An arginine stands on a strand of the target, a TlpA disulfide reductase family protein from Thermithiobacillus, just past a loop bearing an aspartate. The same site includes a proline-rich loop and a helix with more arginines.

Target: MSDQAPKPAWWRPGRHWIPHWSTWLILLVAAYFWWRPLAWVSDPMTPAPAISAQLLDGRTFDLNQHRGQVVLINVWAPWCPPCRREMPAMAEYYQANQDRPFTILALADDEEAAVRDFVRKQGIPFPVGLTRQASGLAALGDISRIPTSFIIDKQGRVVHRITGPLHPGRLHSLIDPLL

Starting nanobody: QVQLVESGGGPVEAGGSLRLSCAASGRTLGAYSMAWFRQAPGKEREFLSVLYRSDGSTSIADSVKGRFTMSRDPAKITVYLQMNGLKPEDTAVYYCAAVPAGLFRLDNPDADVDDWGQGTQVTVSS

Structure prediction before any mutation:
């Protein structure tokens, strides 16, 4: 407490200059922290790299030709138990959204014969390719842990990256708002 | 497994048209790409067309391109083969086939067929 500041003559300490300016500072700081995600959010919405893959049917999936659609890129393998456990939910979600601007590119890390056998036995309805026959995957970041999924919005931006299996509730919460 | 029933075959005059239907039951068509084949007497089974599960697009064999088209009904349980400008050479048994989604390949179209229909006879008279 300073004795030189211009203070009220008949009132002493301590106060009260608890001034509305400190209230405004608190509000500004709160507003700053509340608005930070809006103003400073850089890149969970990064433009997706150029990705293409040869599908099991011999056709090419080119991510750039899927603007206007939400794309779920899933990196998996038939030998991966958590990958196998997520497939029924992904198949159900894919089939339920066939009339929506949505598709899946499932890229398997295994030999073609093993992947074909799995697709046949499990009745996988969505597009499947091999990681070894895909280009541009490294630009998505680390995919060494599987399953790993990337959700690409209609504008071709990576909006979600998920490591680990996708459960039905997670598929709906992450993808439905983007459709 | 899918049970497939073809219909719409029969006799037709040269230059005429037929529309074949393939009704599927057992599993949804959503798990399969659907294809049409034919087999003329004494010949090997010939691929005609496929409707891809992933995007609903079609591929038509060059031998019948421009004359045959493939489509699906809005309910996605029946596929059609529209055959126009029929010739006596088109006389054959026509088969519907179901291929697990994503496994169909144009360079080997019958390799991954899970289920065949029993066939419907098309006879084109001159």
């Amino acid at each position: 407490m300073s004795d030189q500041a211009p203070k009220p003559a008949w009132w002493r300490p301590g106060r009260h200059w608890i001034p509305h300016w400190s209230t405004w500072l608190i509000l500004l700081v709160a507003a700053y922290f509340w608005w930070r995600p809006l103003a400073w959010v850089s890149d969970p919405m990064t433009p997706a790299p150029a990705i293409s893959a040869q599908l099991l049917d011999g056709r090419t999936f080119d991510l750039n030709q899927h603007r206007g659609q939400v794309v779920l890129i899933n990196v998996w393998a038939p030998w991966c138990p958590p990958c196998r456990r997520e497939m029924p939910a992904m198949a159900e979600y894919y089939q339920a959204n066939q009339d929506r601007p949505f598709t899946i590119l499932a890229l398997a890390d295994d030999e073609e014969a093993a992947v074909r056998d799995f697709v046949r036995k499990q009745g996988i309805p969505f597009p499947v390719g091999l990681t070894r026959q895909a280009s541009g995957l490294a630009a998505l970041g680390d995919i060494s842990r599987i399953p790993t999924s990337f959700i690409i919005d209609k504008q071709g931006r990576v909006v979600h990256r998920i490591t680990g299996p996708l459960h039905p509730g997670r598929l709906h919460s992450l993808i439905d708002p983007l459709l | 497994q899918v049970q497939l029933v073809e219909s719409g075959g029969g006799p037709v005059e040269a230059g005429g048209s037929l529309r074949l239907s393939c009704a599927a039951s057992g599993r949804t068509l959503g798990a399969y790409s659907m294809a049409w084949f034919r087999q003329a007497p004494g010949k090997e089974r010939e691929f005609l067309s496929v409707l891809y599960r992933s995007d609903g697009s079609t591929s038509i064999a060059d031998s019948v391109k421009g004359r045959f088209t493939m489509s699906r009904d809005p309910a996605k349980i029946t596929v059609y083969l529209q055959m126009n400008g029929l010739k006596p050479e088109d006389t054959a048994v026509y088969y519907c086939a179901a291929v697990p989604a994503g496994l169909f390949r144009l360079d080997n179209p019958d390799a991954d067929v899970d289920d065949w229909g029993q066939g419907t006879q098309v006879t084109v008279s001159s």

Every structure here is computed, and every effect on binding is a prediction from the modelled interface, not a measurement. Numbering is sequential along each chain and follows no antibody scheme. Each mutant changes the binder and is compared with the reference, the best design so far.

## Tyr52Phe/Asp55Pro

In CDR2, Tyr52 rests against that strand arginine, target Arg59, and Asp55 forms a salt bridge with it. What does Tyr52Phe/Asp55Pro do?

Predicted affinity decreases, and the binder cannot be placed reliably. Losing the negative charge is a plausible cause, though the two changes are not separated. The starting design remains the reference.

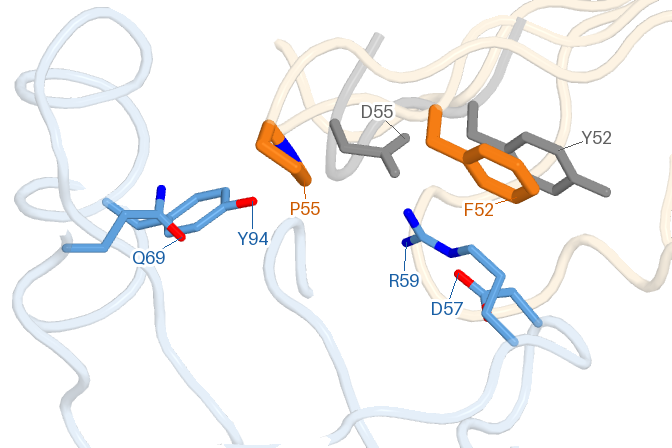
Tyr52Phe/Asp55Pro near target Asp57 and Arg59, with old side chains gray, new ones orange and target residues blue. Here and below, any dashes link polar atoms that lie close in one sampled model; the text goes by what most predictions agree on, which may be fewer bonds.

## Phe104Ser

Phe104 in CDR3 only grazes target Asp57. Does Phe104Ser matter?

It does: predicted affinity decreases and the pose becomes uncertain. So slight a contact does not explain this; perhaps the ring supports its own loop.

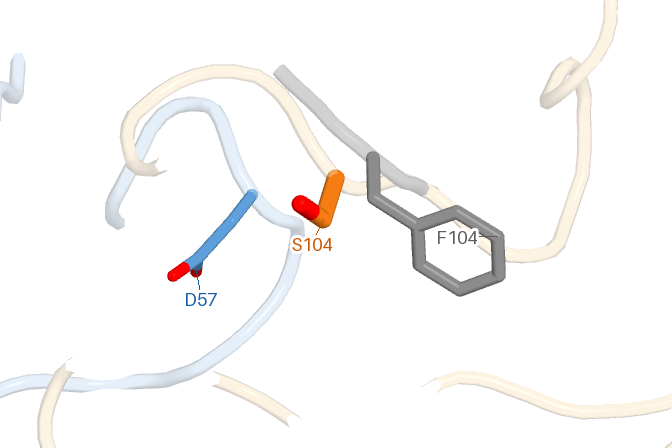
Phe104Ser beside target Asp57.

## Asp55Thr/Asp112Ala

While Asp55 pairs with target Arg59, Asp112 in CDR3 pairs with Arg116 and Arg120 on the target helix. What follows from Asp55Thr/Asp112Ala?

The result is a decrease in predicted affinity, with no dependable pose. Both changes remove an acid facing arginine, which probably costs attraction.

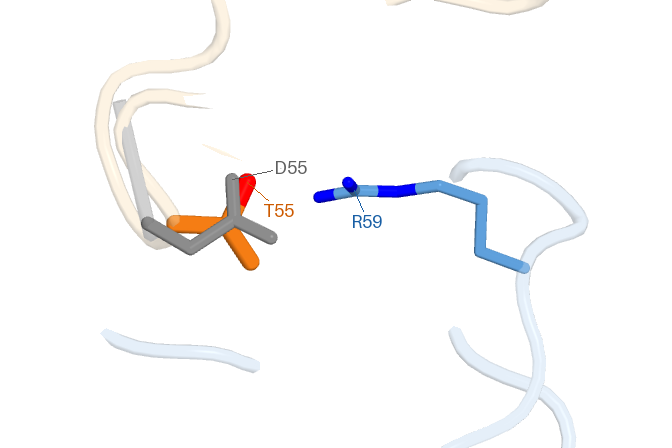
Asp55Thr, laid onto the reference pose, with target Arg59.

## Thr28Phe/Asp112Glu

Thr28 in CDR1 has no lasting target contact, whereas Asp112 holds the helix arginines. How does Thr28Phe/Asp112Glu fare?

Although the charge is kept, predicted affinity decreases and the placement is unclear. Either the longer acid or the new ring could be responsible.

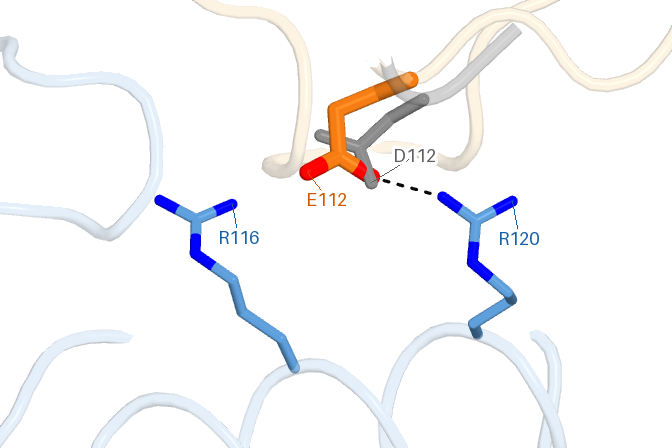
Asp112Glu with target Arg116 and Arg120.

## Ala101Tyr/Phe104His

In CDR3, Ala101 sits against target Pro125, and Phe104 brushes target Asp57. What should we expect of Ala101Tyr/Phe104His?

Predicted affinity decreases, leaving no trustworthy pose. Tyrosine may crowd the proline, or the loop may again miss its phenylalanine.

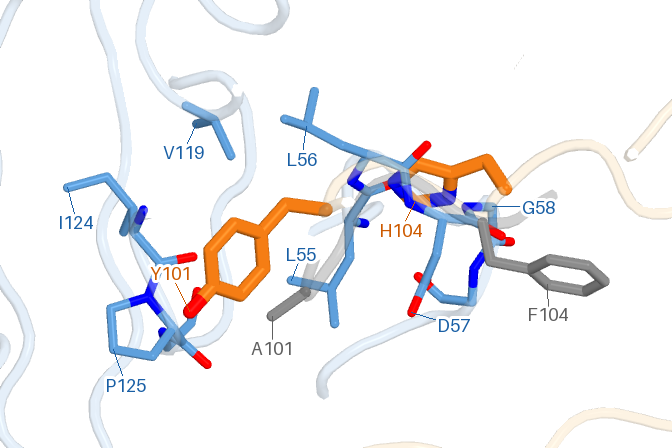
Ala101Tyr/Phe104His, laid onto the reference pose, near target Asp57 and Pro125.

## Arg105Gln/Asp114Trp

Arg105 in CDR3 lies against target Arg116, positive beside positive, and binder Asp114 forms a salt bridge with target Arg120. Where does Arg105Gln/Asp114Trp leave the balance?

It tips toward decreased predicted affinity and an unsettled pose. Any relief from repulsion may be outweighed by the lost packing and salt bridge.

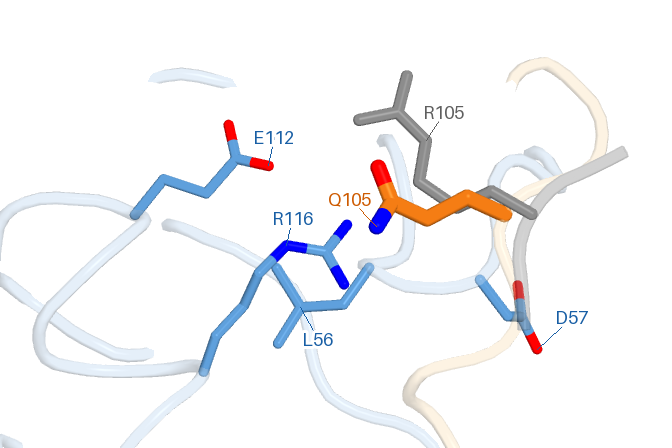
Arg105Gln near target Asp57 and Arg116.

## Arg53Ile

Arg53 in CDR2 makes a hydrogen bond to target Gln98. What happens with Arg53Ile?

Predicted affinity increases, and this mutant becomes the reference. Isoleucine hardly reaches Gln98 and its side chain cannot hydrogen-bond, so the contacts do not account for the gain.

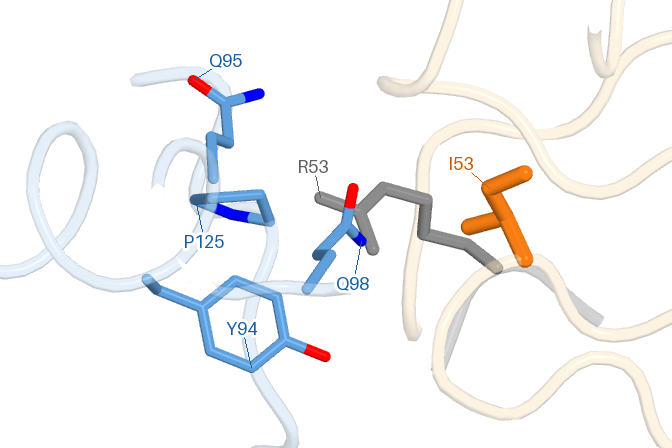
Arg53Ile near target Tyr94, Gln95 and Gln98.

## Tyr52Phe/Leu106Pro

Tyr52 now lies against target Asp57 and Arg59, while Leu106 in CDR3 has no consistent contact. What comes of Tyr52Phe/Leu106Pro?

Predicted affinity increases greatly, and both changes are carried forward. Phe52 keeps the same partners, and Pro106 settles against target Asp57 and Gly58. The gain comes even though binder Ser57 loses its hydrogen bond to target Arg59, and binder Asp112 its salt bridge to target Arg116. Proline may help by adding contact and stiffening CDR3, but neither change is tested alone.

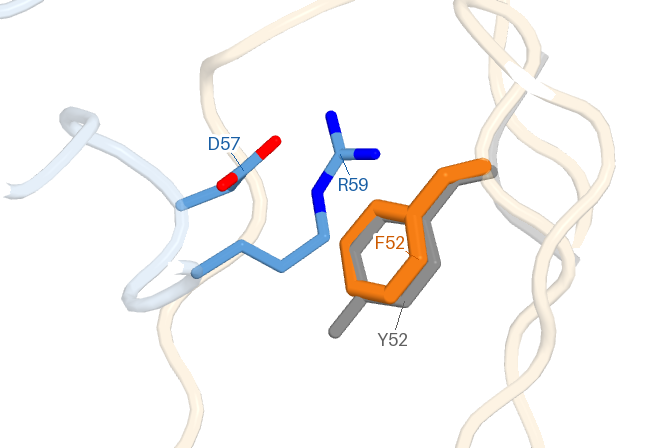
Tyr52Phe with target Asp57 and Arg59.

## Phe104Lys/Arg105Tyr

Phe104 skims target Leu56, Asp57 and Arg116, and Arg105 still leans on that arginine. What if the charge and the ring trade places, as in Phe104Lys/Arg105Tyr?

A large decrease in predicted affinity follows, with no reliable pose. Every mutant replacing Phe104 has lost ground, which suggests a role in shaping the loop, though Arg105 may matter too.

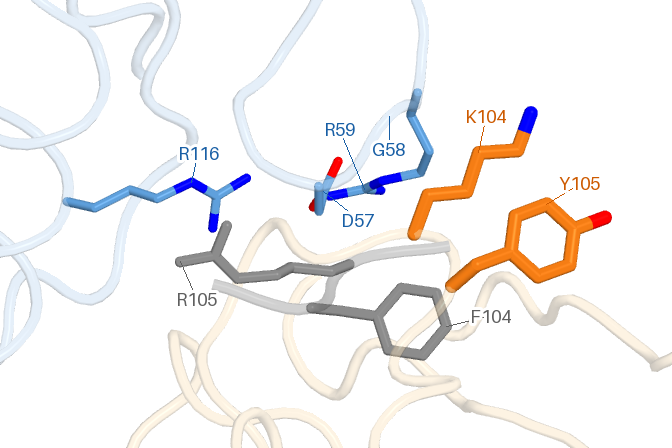
Phe104Lys/Arg105Tyr, laid onto the reference pose, near target Asp57 and Arg116.

## Asp55Ser

Asp55 still forms its salt bridge with target Arg59. What does Asp55Ser do on its own?

Predicted affinity decreases sharply, and the binder has no clear placement. This single change isolates the position. Serine is small and polar but neutral, so the charge is probably what counts, consistent with the proline and threonine mutants.

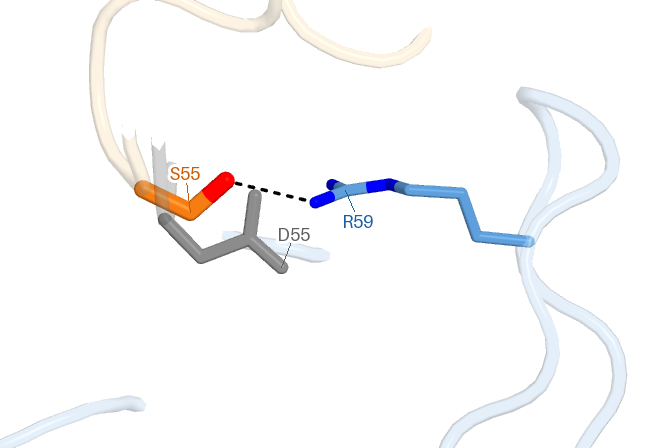
Asp55Ser beside target Arg59.

## Ser54Trp/Gly102Tyr

Ser54 in CDR2 hydrogen-bonds to target Arg59 and touches target Pro127; Gly102 in CDR3 lightly meets target Leu56, Asp57 and Arg116. How does the site respond to Ser54Trp/Gly102Tyr?

Predicted affinity decreases greatly, and no convincing pose emerges. Two large rings may be too much where the binder approaches closely, and the serine hydroxyl is gone.

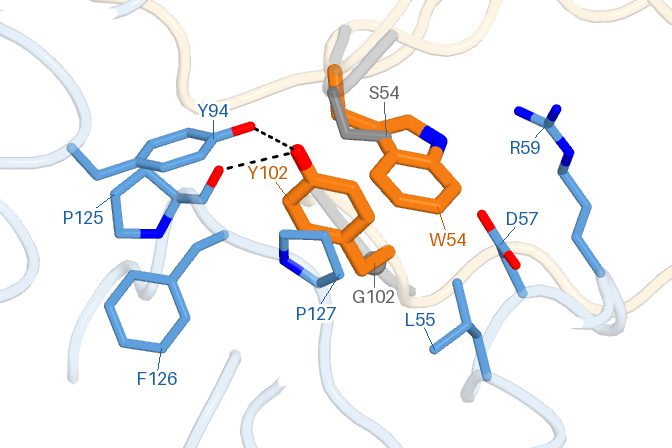
Ser54Trp/Gly102Tyr near target Asp57, Arg59 and Pro127.

## Ser54Gly/Gly102Leu

Take the same pair, Ser54 at target Arg59 and Pro127, and Gly102 near target Asp57. What about Ser54Gly/Gly102Leu?

Again the decrease in predicted affinity is large and the pose doubtful. Bulk at binder position 54 cannot be the cause this time. The two mutants share a lost hydroxyl and a large side chain at 102, and either could matter.

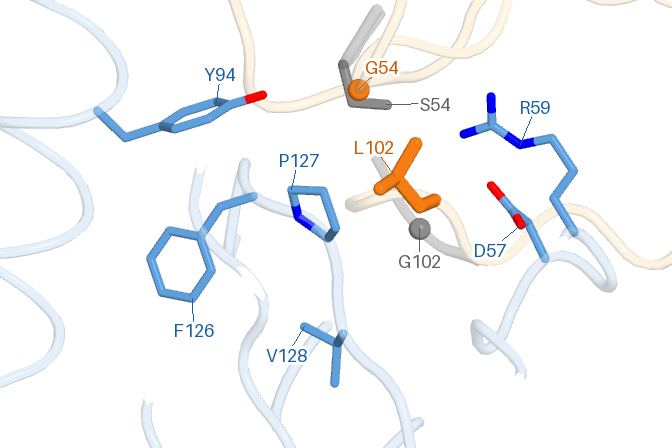
Ser54Gly/Gly102Leu near target Arg59, Pro127 and Val128.

## Ala31His/Ser54Trp

Ala31 in CDR1 just reaches target Gln95 and Pro125, while Ser54 bonds to target Arg59. Which way does Ala31His/Ser54Trp go?

Predicted affinity decreases steeply. Yet His31 hydrogen-bonds to target Gln95, and Trp54 spreads over target Leu55, Asp57, Phe126 and Pro127 and bonds to the Pro125 backbone. Binder Ser57 even regains its bond to Arg59. These added contacts do not explain the loss; the fate of all the Ser54 mutants suggests that serine's fit beside Arg59 is hard to replace.

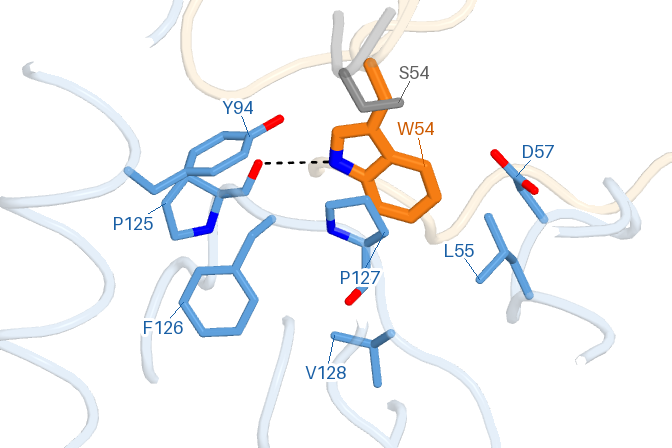
Ser54Trp with target Leu55, Asp57, Pro125, Phe126 and Pro127.

## Gly30Met

Gly30 in CDR1 makes faint contact with target Gln95, Gln98 and Pro125. What is the effect of Gly30Met?

Predicted affinity is essentially unchanged, so the reference stays. Methionine merely brushes Gln98, and probably buries too little surface to matter.

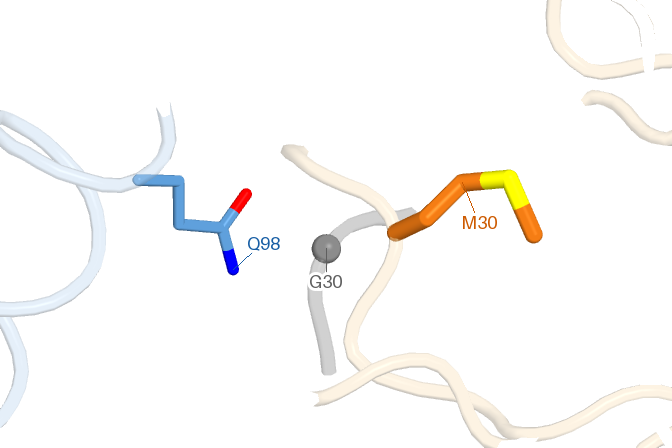
Gly30Met beside target Gln98.

## Gly102Asn/Asp112Glu

Gly102 grazes target Leu56, Asp57 and Arg116, and Asp112 holds target Arg120 by a salt bridge and a backbone hydrogen bond. What does Gly102Asn/Asp112Glu bring?

It brings an increase in predicted affinity and a new reference. Asn102 nestles against target Val119 and Val128 and hydrogen-bonds to the target backbone at Ile124, Phe126 and Val128. Glu112 keeps the salt bridge but not the backbone bond. An amide can both donate and accept hydrogen bonds, so it may suit this stretch of backbone better than leucine or tyrosine, although its share of the gain is not isolated.

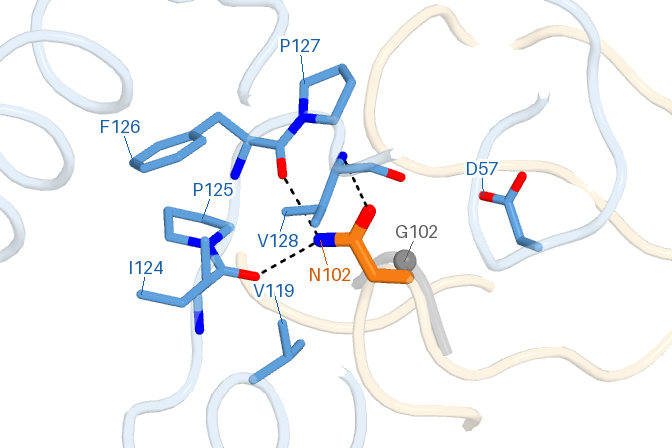
Gly102Asn with target Val119, Ile124, Phe126 and Val128.

## Phe52Leu/Arg105Tyr

Phe52 covers target Asp57 and Arg59, and Arg105 runs alongside target Arg116. How does Phe52Leu/Arg105Tyr compare?

Predicted affinity decreases markedly, without a credible pose. A flat ring may fit against Arg59 better than branched leucine. However, Arg105Tyr also appeared in an earlier large loss, so the cause stays open.

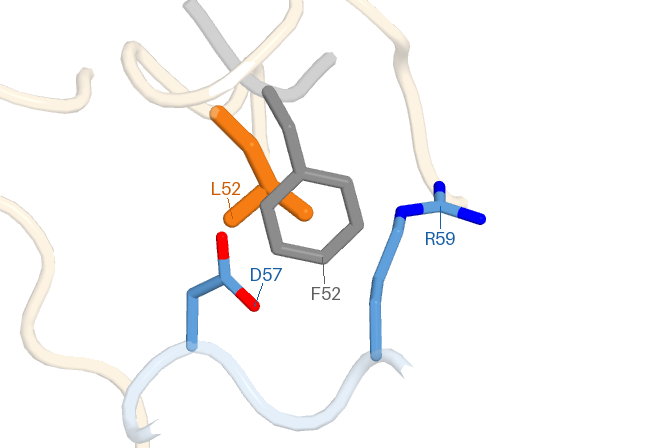
Phe52Leu with target Asp57 and Arg59.

## Gly30Glu/Leu103Phe

Gly30 skirts target Gln95 and Gln98. Leu103 in CDR3 lies on target Val119 and Arg120, with a backbone hydrogen bond to Arg116. What results from Gly30Glu/Leu103Phe?

There is a large decrease in predicted affinity, and the placement becomes unreliable. Since position 30 tolerated methionine, a poor fit of phenylalanine on the helix is plausible, but the new charge cannot be ruled out.

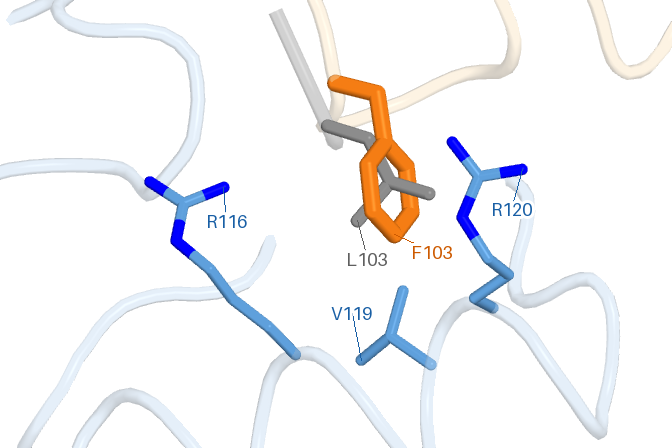
Leu103Phe with target Arg116, Val119 and Arg120.

## Ser33Asp/Ile53Arg

Neither Ser33 in CDR1 nor Ile53 in CDR2 now holds a steady contact. What happens with Ser33Asp/Ile53Arg, which restores the original arginine?

Predicted affinity increases, making this the reference. Arg53 recovers its hydrogen bond to target Gln98, and binder framework Lys76 gains a salt bridge with target Asp99. Asp33 sits near the like-charged target Asp57, which should be unfavorable. Because removing Arg53 helped earlier, its value may depend on its surroundings, or Asp33 may help indirectly.

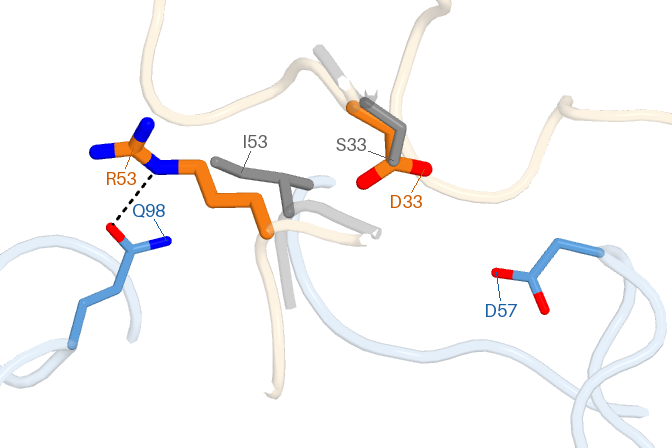
Ser33Asp/Ile53Arg with target Asp57 and Gln98.

## What the target asks of a binder

The best design carries Ser33Asp/Tyr52Phe/Gly102Asn/Leu106Pro/Asp112Glu, and its predicted affinity is far above that of the start.

Its sequence: QVQLVESGGGPVEAGGSLRLSCAASGRTLGAYDMAWFRQAPGKEREFLSVLFRSDGSTSIADSVKGRFTMSRDPAKITVYLQMNGLKPEDTAVYYCAAVPANLFRPDNPDAEVDDWGQGTQVTVSS

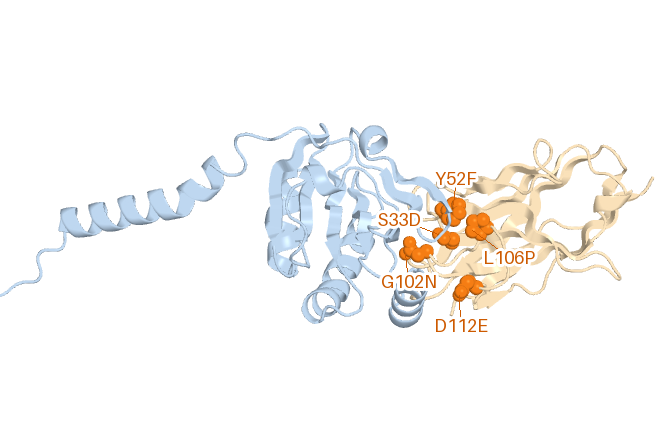
The final complex, with the target pale blue, the binder pale orange and side chains that differ from the start as orange spheres.

Around target Arg59, the predictions favor a binder with an acid at 55, a small hydroxyl side chain at 54 and an aromatic ring at 52. The evidence for Asp55 is the most direct. In CDR3 they favor small Ala101 against target Pro125, an amide at 102 to meet the target backbone, Leu103 on the helix, Pro106 beside target Asp57, and an acid at 112 facing target Arg120. These CDR3 preferences come from paired changes and are less certain.

The predictions disfavor neutralizing the acids that face arginines, putting large rings at binder positions 54 or 101 to 103, and replacing Phe104 or Arg105, however dispensable their contacts look. Position 30 accepts methionine, and position 53 appears to depend on context. Overall, the modelled site rewards matched charges and compact, well-placed polar groups more than added bulk.